# Fitting a nanobody to a Bacteroidota response regulator

A phenylalanine stands out on this target, a response regulator from Bacteroidota: its large nonpolar ring sits on a helix, directly after a run of acidic residues.

The target sequence, which may be one domain of the protein: MKNSKKTILVIEDEDFISGLIAKSLREEGYNVIVTSDYKSSIKVIDTAIIDLIVSDVMLPYTGGLDIAEYVKNDARNKDVPVILVTGMDKDVISTTAINVTAILSKPFDMLELVDLVNNSLSRKPAKNEGTGQ

The starting nanobody (VHH): EVQLVESGGGLVQPGGSLRLSCAASGRTDGVFAYGWFRQAPGQEREFVALIMAKSGSTDYSDSAKGRFTISRDNAKNTVYLQMNSLKPEDTGVYFCAAVDLYSVSEAYWGQGTQVTVSS

Folding the sequences together gives this model.
């Protein structure tokens, strides 16, 4: 278990943003799966081992809040941390997103996202970050 | 505060090659990543390729993989897209984009350069 790469599911419909997030997290040593909608995300959650989810709130058709609710109600995945990335006011989203580990406001600092992921997976002492400490 | 100017577009036959250039100026020291996108008439912009400003790591869309290469000349603050084996479906306006390390939600965009692949 300690010798396995952690796998992060990134749910984002904007290819440039999802590509940047995925590349940044892969450079941190994570395995990353990228999906762009609710249906493909649920399929991955049901069929793969996922250690953390990063999801945009505003996805086509069904939002990241629905992903978080699905995970929380799934006995196998209820403890998987979920980080939401949103352009919504934090105060507004906090009152509706009680099922998530953290909320990151757009525009966000990529280093802030990496730190949230590392902390949610308890990776803090594994790497000396040269930034923002 | 980052300005991007594309060049190198034009008319090319199927199977041909083009090299697009994107000259970056302004506060480029804060740029986290550069990208190339394209847009056909009536369609949304489509990701083509990206390059991380610090590491130089690259990524490509499925349609670009194996045919296109993104690269960067740090001394000239210029990003390139080498496009080989061009097809009619590669026709569109090609945009350079840059993302700031501290504000990833929005990109800086160039004006675009037209690429037309036609016999």
């Amino acid at each position: 278990m300690k010798n396995s790469k952690k796998t992060i599911l990134v749910i984002e419909d904007e290819d440039f943003i999802s590509g940047l997030i995925a590349k940044s997290l892969r450079e941190e040593g994570y395995n990353v799966i990228v999906t762009s909608d609710y249906k493909s995300s649920i399929k991955v959650i049901d069929t793969a081992i996922i250690d953390l989810i990063v999801s945009d709130v505003m996805l086509p058709y069904t939002g990241g809040l629905d992903i978080a609710e699905y995970v929380k109600n799934d006995a196998r995945n209820k403890d998987v941390p979920v980080i939401l990335v949103t352009g919504m006011d934090k105060d507004v989203i906090s009152t509706t997103a009680i099922n998530v580990t953290a909320i990151l406001s757009k525009p966000f600092d990529m280093l802030e996202l990496v730190d949230l992921v590392n902390n949610s997976l308890s990776r803090k002492p594994a790497k000396n970050e040269g930034t923002g400490q | 505060e980052v300005q991007l100017v594309e060049s190198g577009g034009g008319l090319v036959q199927p199977g041909g090659s083009l090299r697009l250039s994107c000259a970056a100026s302004g506060r480029t020291d804060g740029v986290f990543a550069y990208g190339w996108f394209r847009q056909a008439p009536g369609q949304e912009r489509e990701f083509v390729a990206l390059i991380m400003a610090k590491s130089g790591s690259t990524d490509y869309s499925d349609s670009a993989k194996g045919r296109f290469t993104i690269s960067r000349d740090n001394a000239k603050n210029t990003v390139y897209l080498q496009m080989n084996s061009l097809k009619p479906e590669d026709t569109g306006v090609y945009f350079c984009a840059a993302v700031d390390l501290y504000s990833v939600s929005e990109a800086y965009w160039g004006q675009g350069t037209q690429v037309t692949v036609s016999s």

That phenylalanine is target Phe16. Numbering runs sequentially along each chain and follows no antibody scheme. Nothing here has been measured, so every structure and every change in binding is a model's prediction. Each step mutates the working design, the best nanobody so far, in its binding loops (CDR1, CDR2 and CDR3).

## 1. Binder positions 32, 52, 59 and 102

The step puts leucine in place of Phe32 in CDR1, isoleucine in place of Met52 and serine in place of Asp59 in CDR2, and glutamate in place of Tyr102 in CDR3. Predicted affinity is lower. Neither this variant nor the starting nanobody can be placed reliably on the target, so contacts cannot explain the loss.

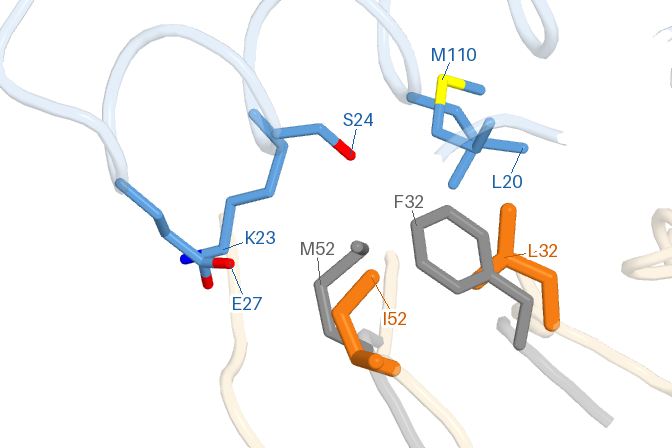
Isoleucine in place of Met52 and leucine in place of Phe32, with old side chains gray, new ones orange, and target residues including Leu20, Lys23 and Met110 blue. Dashes in these pictures mark polar contacts in a single prediction; the text follows the consensus of the predictions, so the two can differ.

## 2. Binder positions 32, 35, 102 and 105

CDR1 takes valine in place of Phe32 and methionine in place of Gly35, while CDR3 takes serine in place of Tyr102 and leucine in place of Ser105. The calculation disfavors the set. Two aromatic rings disappear, but without a dependable structure no single mutation can be blamed.

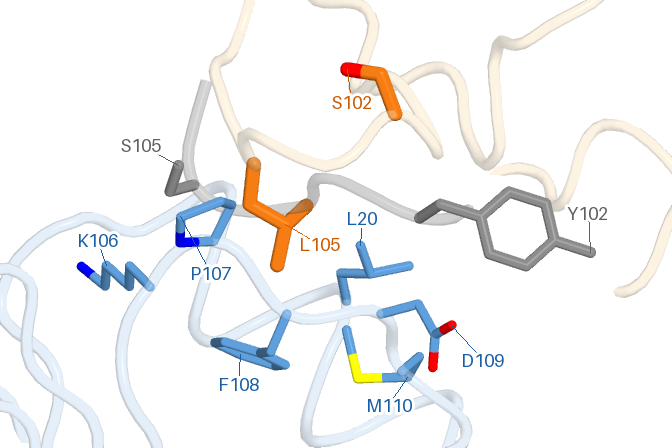
Leucine in place of Ser105 and serine in place of Tyr102, with target Leu20 and Lys106 through Met110.

## 3. Binder position 59

With histidine in place of Asp59 in CDR2, predicted affinity is lower. The mutation removes a negative charge, though the complex is too uncertain to show whether that is the cause.

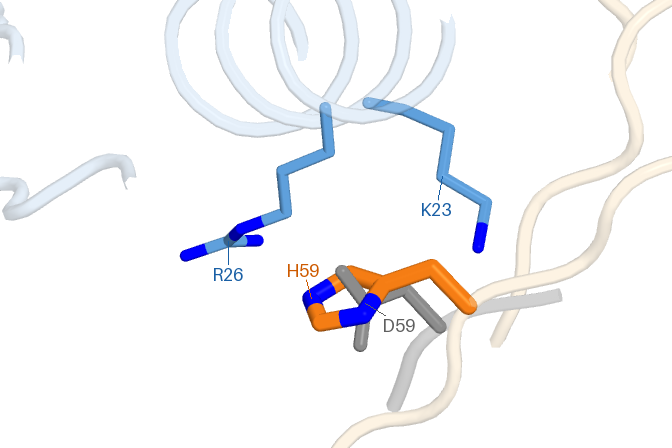
Histidine in place of Asp59, with target Lys23 and Arg26.

## 4. Binder position 105

Lysine in place of Ser105 in CDR3 is disfavored by the calculation. A long, positive side chain seems to suit this position less than a small polar one, but there are no trustworthy contacts to say why.

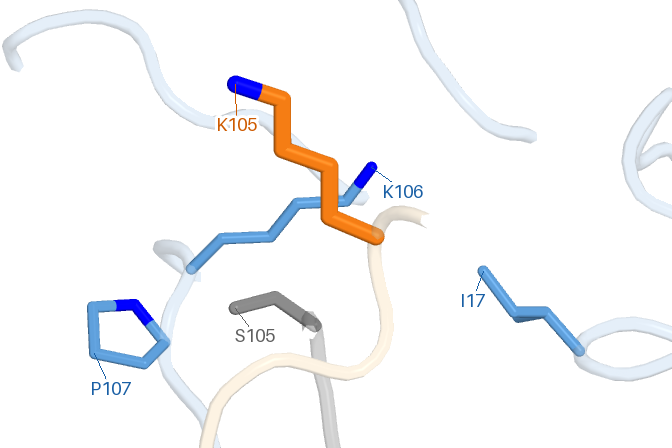
Lysine in place of Ser105, with target Ile17, Lys106 and Pro107.

## 5. Binder positions 57, 58, 59 and 103

CDR2 receives tyrosine in place of Ser57, tryptophan in place of Thr58 and glutamine in place of Asp59, and CDR3 receives methionine in place of Ser103. Predicted affinity is lower. All four side chains grow, and the binding geometry remains unresolved. The starting nanobody is still the working design.

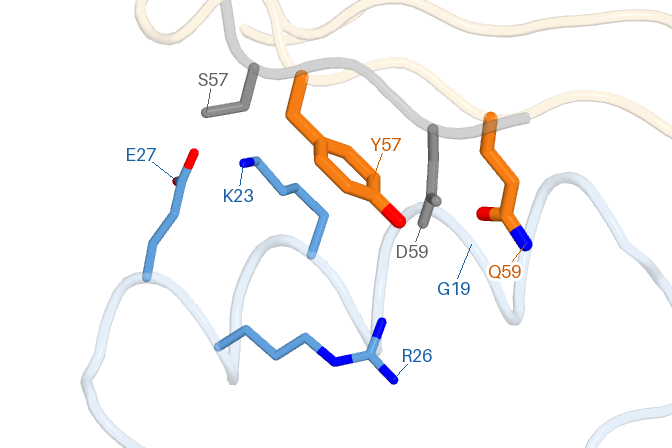
Glutamine in place of Asp59 and tyrosine in place of Ser57, with target Gly19, Lys23, Arg26 and Glu27.

## 6. Binder position 102

With histidine in place of Tyr102 in CDR3, predicted affinity is higher, and the mutation enters the working design.

The nanobody now has a well-defined position on the target. Its His102 hydrogen-bonds to target Asp109 and rests against that residue and target Leu111. Histidine's compact ring can donate a hydrogen bond to a carboxylate, and may do so here at a distance that the longer tyrosine cannot match. This is an inference, since the tyrosine's contacts are unknown.

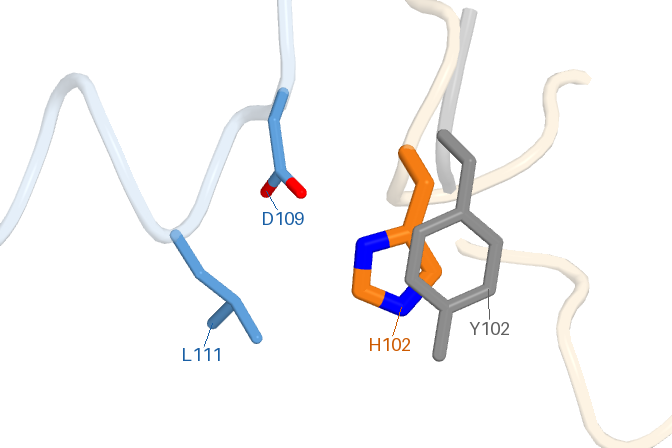
Histidine in place of Tyr102, with target Asp109 and Leu111.

## 7. Binder position 55

Asparagine in place of Ser55 in CDR2 leaves predicted affinity about the same, and the working design keeps serine. The serine hydrogen-bonds to target Glu27, whereas asparagine only grazes it. That bond probably contributes little, as is common for polar groups that water can satisfy equally well.

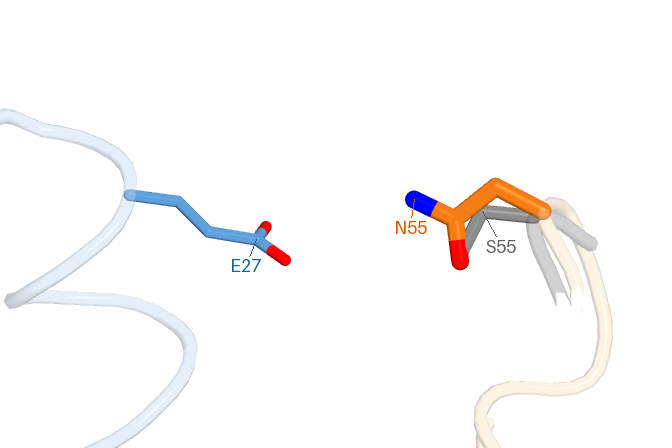
Asparagine in place of Ser55, with target Glu27 and the old binder superimposed on the new pose.

## 8. Binder positions 32, 55, 101 and 103

This step combines proline in place of Phe32, threonine in place of Ser55, glutamate in place of Leu101 and tyrosine in place of Ser103. It is disfavored by the calculation.

In the working design, Phe32 lies against target Leu20 and Met110, and binder Leu101 against target Met110 and Leu111. Binder Ser55 bonds to target Glu27, and binder Ser103 just brushes target Pro107 and Phe108. The variant has no reliable placement. Removing a ring and bringing a charge to this nonpolar surface are plausible costs, though neither is tested alone.

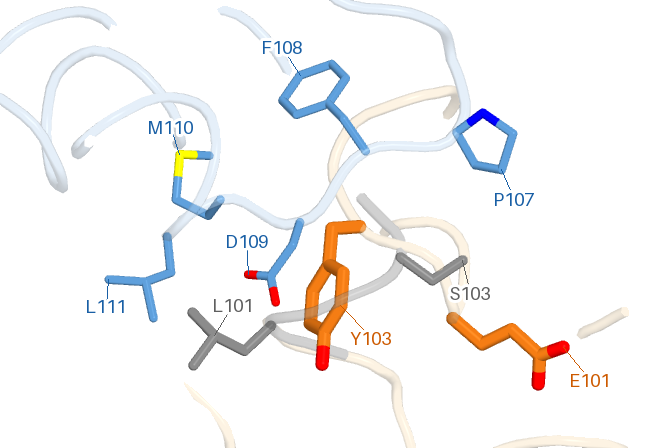
Tyrosine in place of Ser103 and glutamate in place of Leu101, with target Pro107 through Leu111.

## 9. Binder positions 58, 101, 103 and 105

The mutations are serine in place of Thr58, proline in place of Leu101, threonine in place of Ser103 and lysine in place of Ser105. Predicted affinity is lower, and the complex becomes uncertain.

Beforehand, the backbone of binder Thr58 bonds to target Lys23, binder Ser105 touches target Pro107, and binder Leu101 shares a backbone-to-backbone hydrogen bond with target Met110. Proline lacks an amide hydrogen and restricts the backbone, so it could disturb that pairing. Lysine at 105, already disfavored alone, may also contribute.

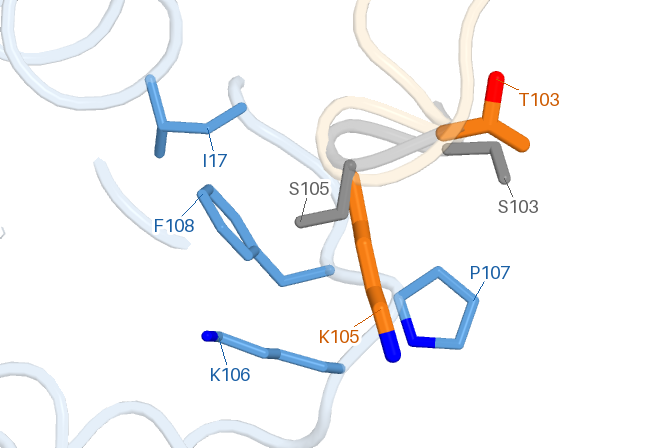
Lysine in place of Ser105 and threonine in place of Ser103, with target Ile17, Lys106, Pro107 and Phe108.

## 10. Binder position 107

Tyrosine in place of Ala107 in CDR3 makes predicted affinity much higher. It joins His102 in the working design.

Alanine makes no lasting contact, while tyrosine reaches target Phe16 and Ile17. Covering these hydrophobic side chains with a broad ring is the likely source of the gain. The fit also changes elsewhere: binder Leu50 now meets target Leu20, and binder Ser105 meets target Lys106.

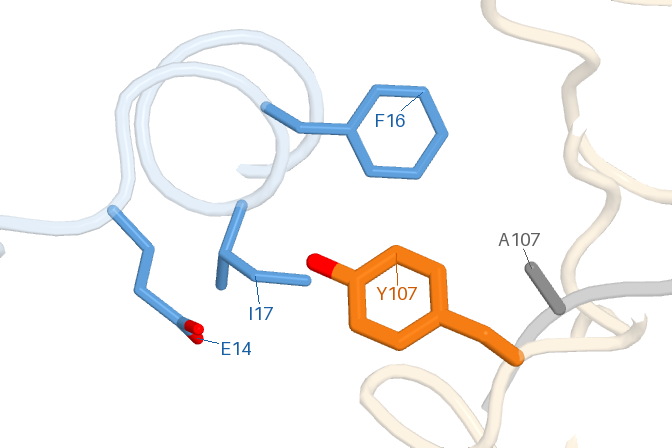
Tyrosine in place of Ala107, with target Glu14, Phe16 and Ile17.

## 11. Binder positions 35, 50, 105 and 107

The variant carries tyrosine in place of Gly35, methionine in place of Leu50, arginine in place of Ser105 and asparagine in place of Tyr107. The calculation strongly disfavors it.

Three of the replaced residues border target Phe16: Gly35 skims it, while Leu50 and Tyr107 press against it. The fourth, Ser105, sits against target Lys106 and Pro107. Asparagine gives up the ring at 107, tyrosine at 35 may crowd the site, and arginine may repel the target lysine. These remain possibilities, because the variant yields no dependable complex.

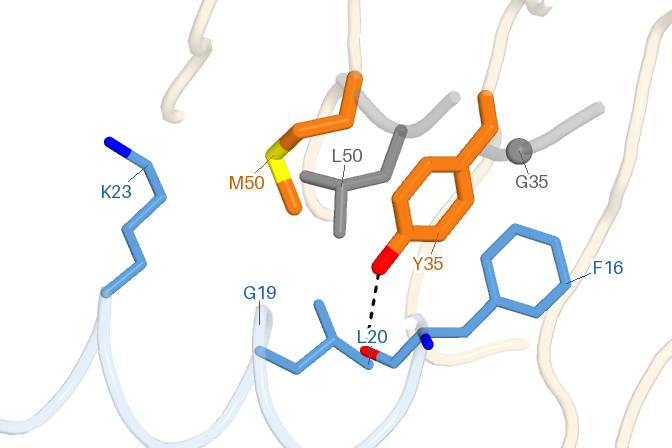
Methionine in place of Leu50 and tyrosine in place of Gly35, with target Phe16, Gly19, Leu20 and Lys23.

## 12. Binder positions 57, 101, 103 and 105

Isoleucine goes in place of both Ser57 and Leu101, and aspartate in place of both Ser103 and Ser105. Predicted affinity is much lower.

Binder Asp105 forms a salt bridge with target Lys106 but also lies near target Glu14, a like charge. Position 103 loses its backbone hydrogen bond with target Phe108. Binder Ile101 keeps its backbone bond with target Met110 but no longer packs against it.

Target Lys23 gains a salt bridge with binder Asp59, yet loses its hydrogen bonds to binder positions 57 and 58 and its contact with Leu50. Binder Met52 also leaves target Leu20. The new salt bridges apparently cannot make up for so much lost fit.

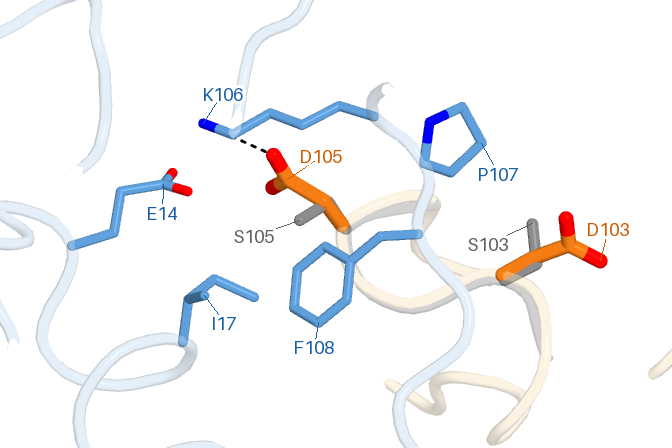
Aspartate in place of Ser105 and of Ser103, with target Glu14, Ile17, Lys106, Pro107 and Phe108.

## 13. Binder positions 32, 33, 101 and 103

CDR1 takes leucine in place of Phe32 and glycine in place of Ala33, while CDR3 takes valine in place of Leu101 and alanine in place of Ser103. The set is favored by the calculation, and all four mutations are carried forward.

Binder Leu32 retains the contacts with target Leu20 and Met110, whereas Gly33 has only a faint version of alanine's contact with target Leu20. Binder Val101 stops packing against target Met110 but keeps the backbone bond to it and still touches target Leu111. Binder Ala103 preserves the backbone bond with target Phe108 and adds contact with target Pro107.

Elsewhere, binder Val99 reaches target Leu20, binder Val104 reaches target Ile17, and binder Tyr107 hydrogen-bonds to target Glu14. Binder Leu50 and Ser105 give up target Leu20 and Pro107, respectively. Smaller side chains may let the loops settle more snugly, but the credit belongs to the group.

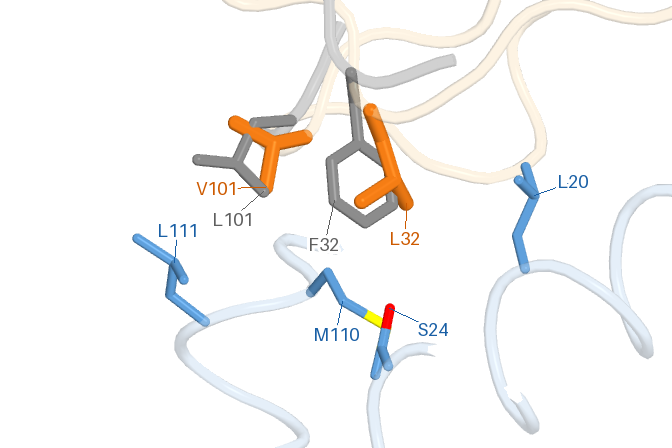
Valine in place of Leu101 and leucine in place of Phe32, with target Leu20, Ser24, Met110 and Leu111.

## 14. Binder position 106

With leucine in place of Glu106 in CDR3, predicted affinity is essentially unchanged, so glutamate stays. Both residues rest on target Pro107, which suggests that this contact does not depend on charge.

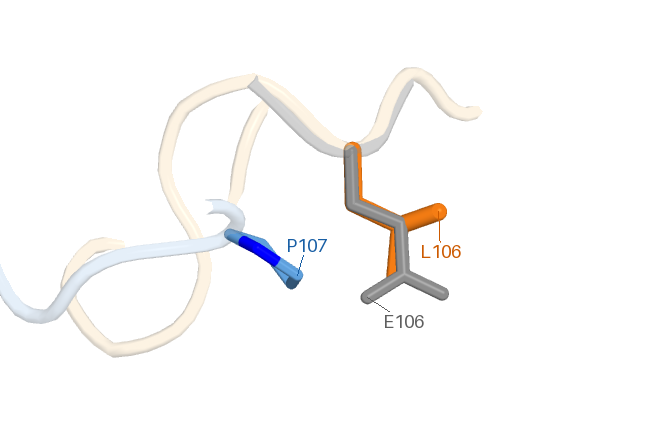
Leucine in place of Glu106, with target Pro107.

## 15. Binder positions 31, 55, 105 and 106

The step puts isoleucine in place of Val31, asparagine in place of Ser55, glycine in place of Ser105 and lysine in place of Glu106. The calculation shows no clear preference, and the working design stands.

Neither residue at 31 makes steady contact. Asparagine at 55 keeps the hydrogen bond to target Glu27 this time, and binder position 106 still touches target Pro107 despite its reversed charge. Glycine at 105 loses the contact with target Lys106 and only brushes target Ile17 and Pro107. The mutations seem tolerated, although opposing effects could cancel.

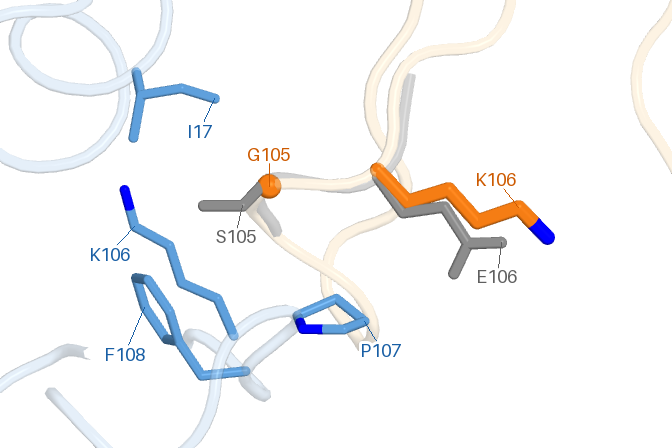
Glycine in place of Ser105 and lysine in place of Glu106, with target Ile17, Lys106, Pro107 and Phe108.

## What this target wants from a binder

The best design comes from step 13. It differs from the start by Leu32, Gly33, Val101, His102, Ala103 and Tyr107, and has much higher predicted affinity and a confidently modelled interface.

Its sequence: EVQLVESGGGLVQPGGSLRLSCAASGRTDGVLGYGWFRQAPGQEREFVALIMAKSGSTDYSDSAKGRFTISRDNAKNTVYLQMNSLKPEDTGVYFCAAVDVHAVSEYYWGQGTQVTVSS

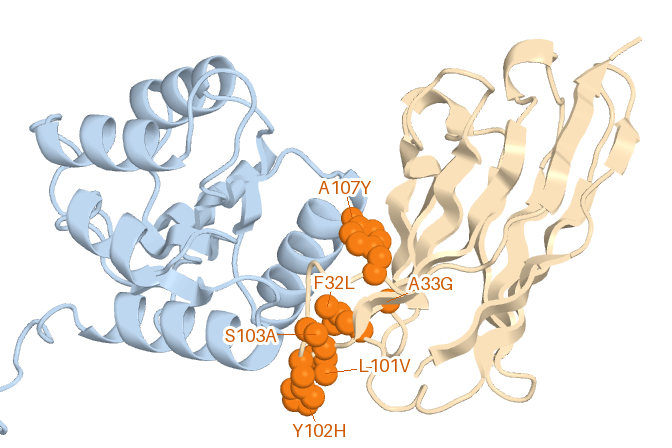
The whole final complex, with the target pale blue, the binder pale orange and side chains that differ from the start as orange spheres.

The predictions favor a CDR3 with tyrosine at 107, covering target Phe16 and Ile17, and histidine at 102, bonding to target Asp109. Each is supported by a single mutation. They also favor, as a group, compact residues at binder positions 32, 33, 101 and 103, with the backbone at 101, 103 and 104 paired to target Met110 and Phe108.

Around these, binder Leu32, Leu50, Met52 and Val99, together with framework Phe37 and Phe47, supply nonpolar cover for the target's Phe16 and Leu20 patch. Binder Ser57 and the backbone of Thr58 offer hydrogen bonds to target Lys23. Binder positions 55 and 106 accept the alternatives tried.

The predictions argue against lysine at 105 and histidine at 59, at least in the starting nanobody. Less directly, they disfavor other charges at 105, proline or glutamate at 101, and bulk at 35 or 103. Overall, they favor keeping hydrophobic cover and backbone pairing over trading them for salt bridges.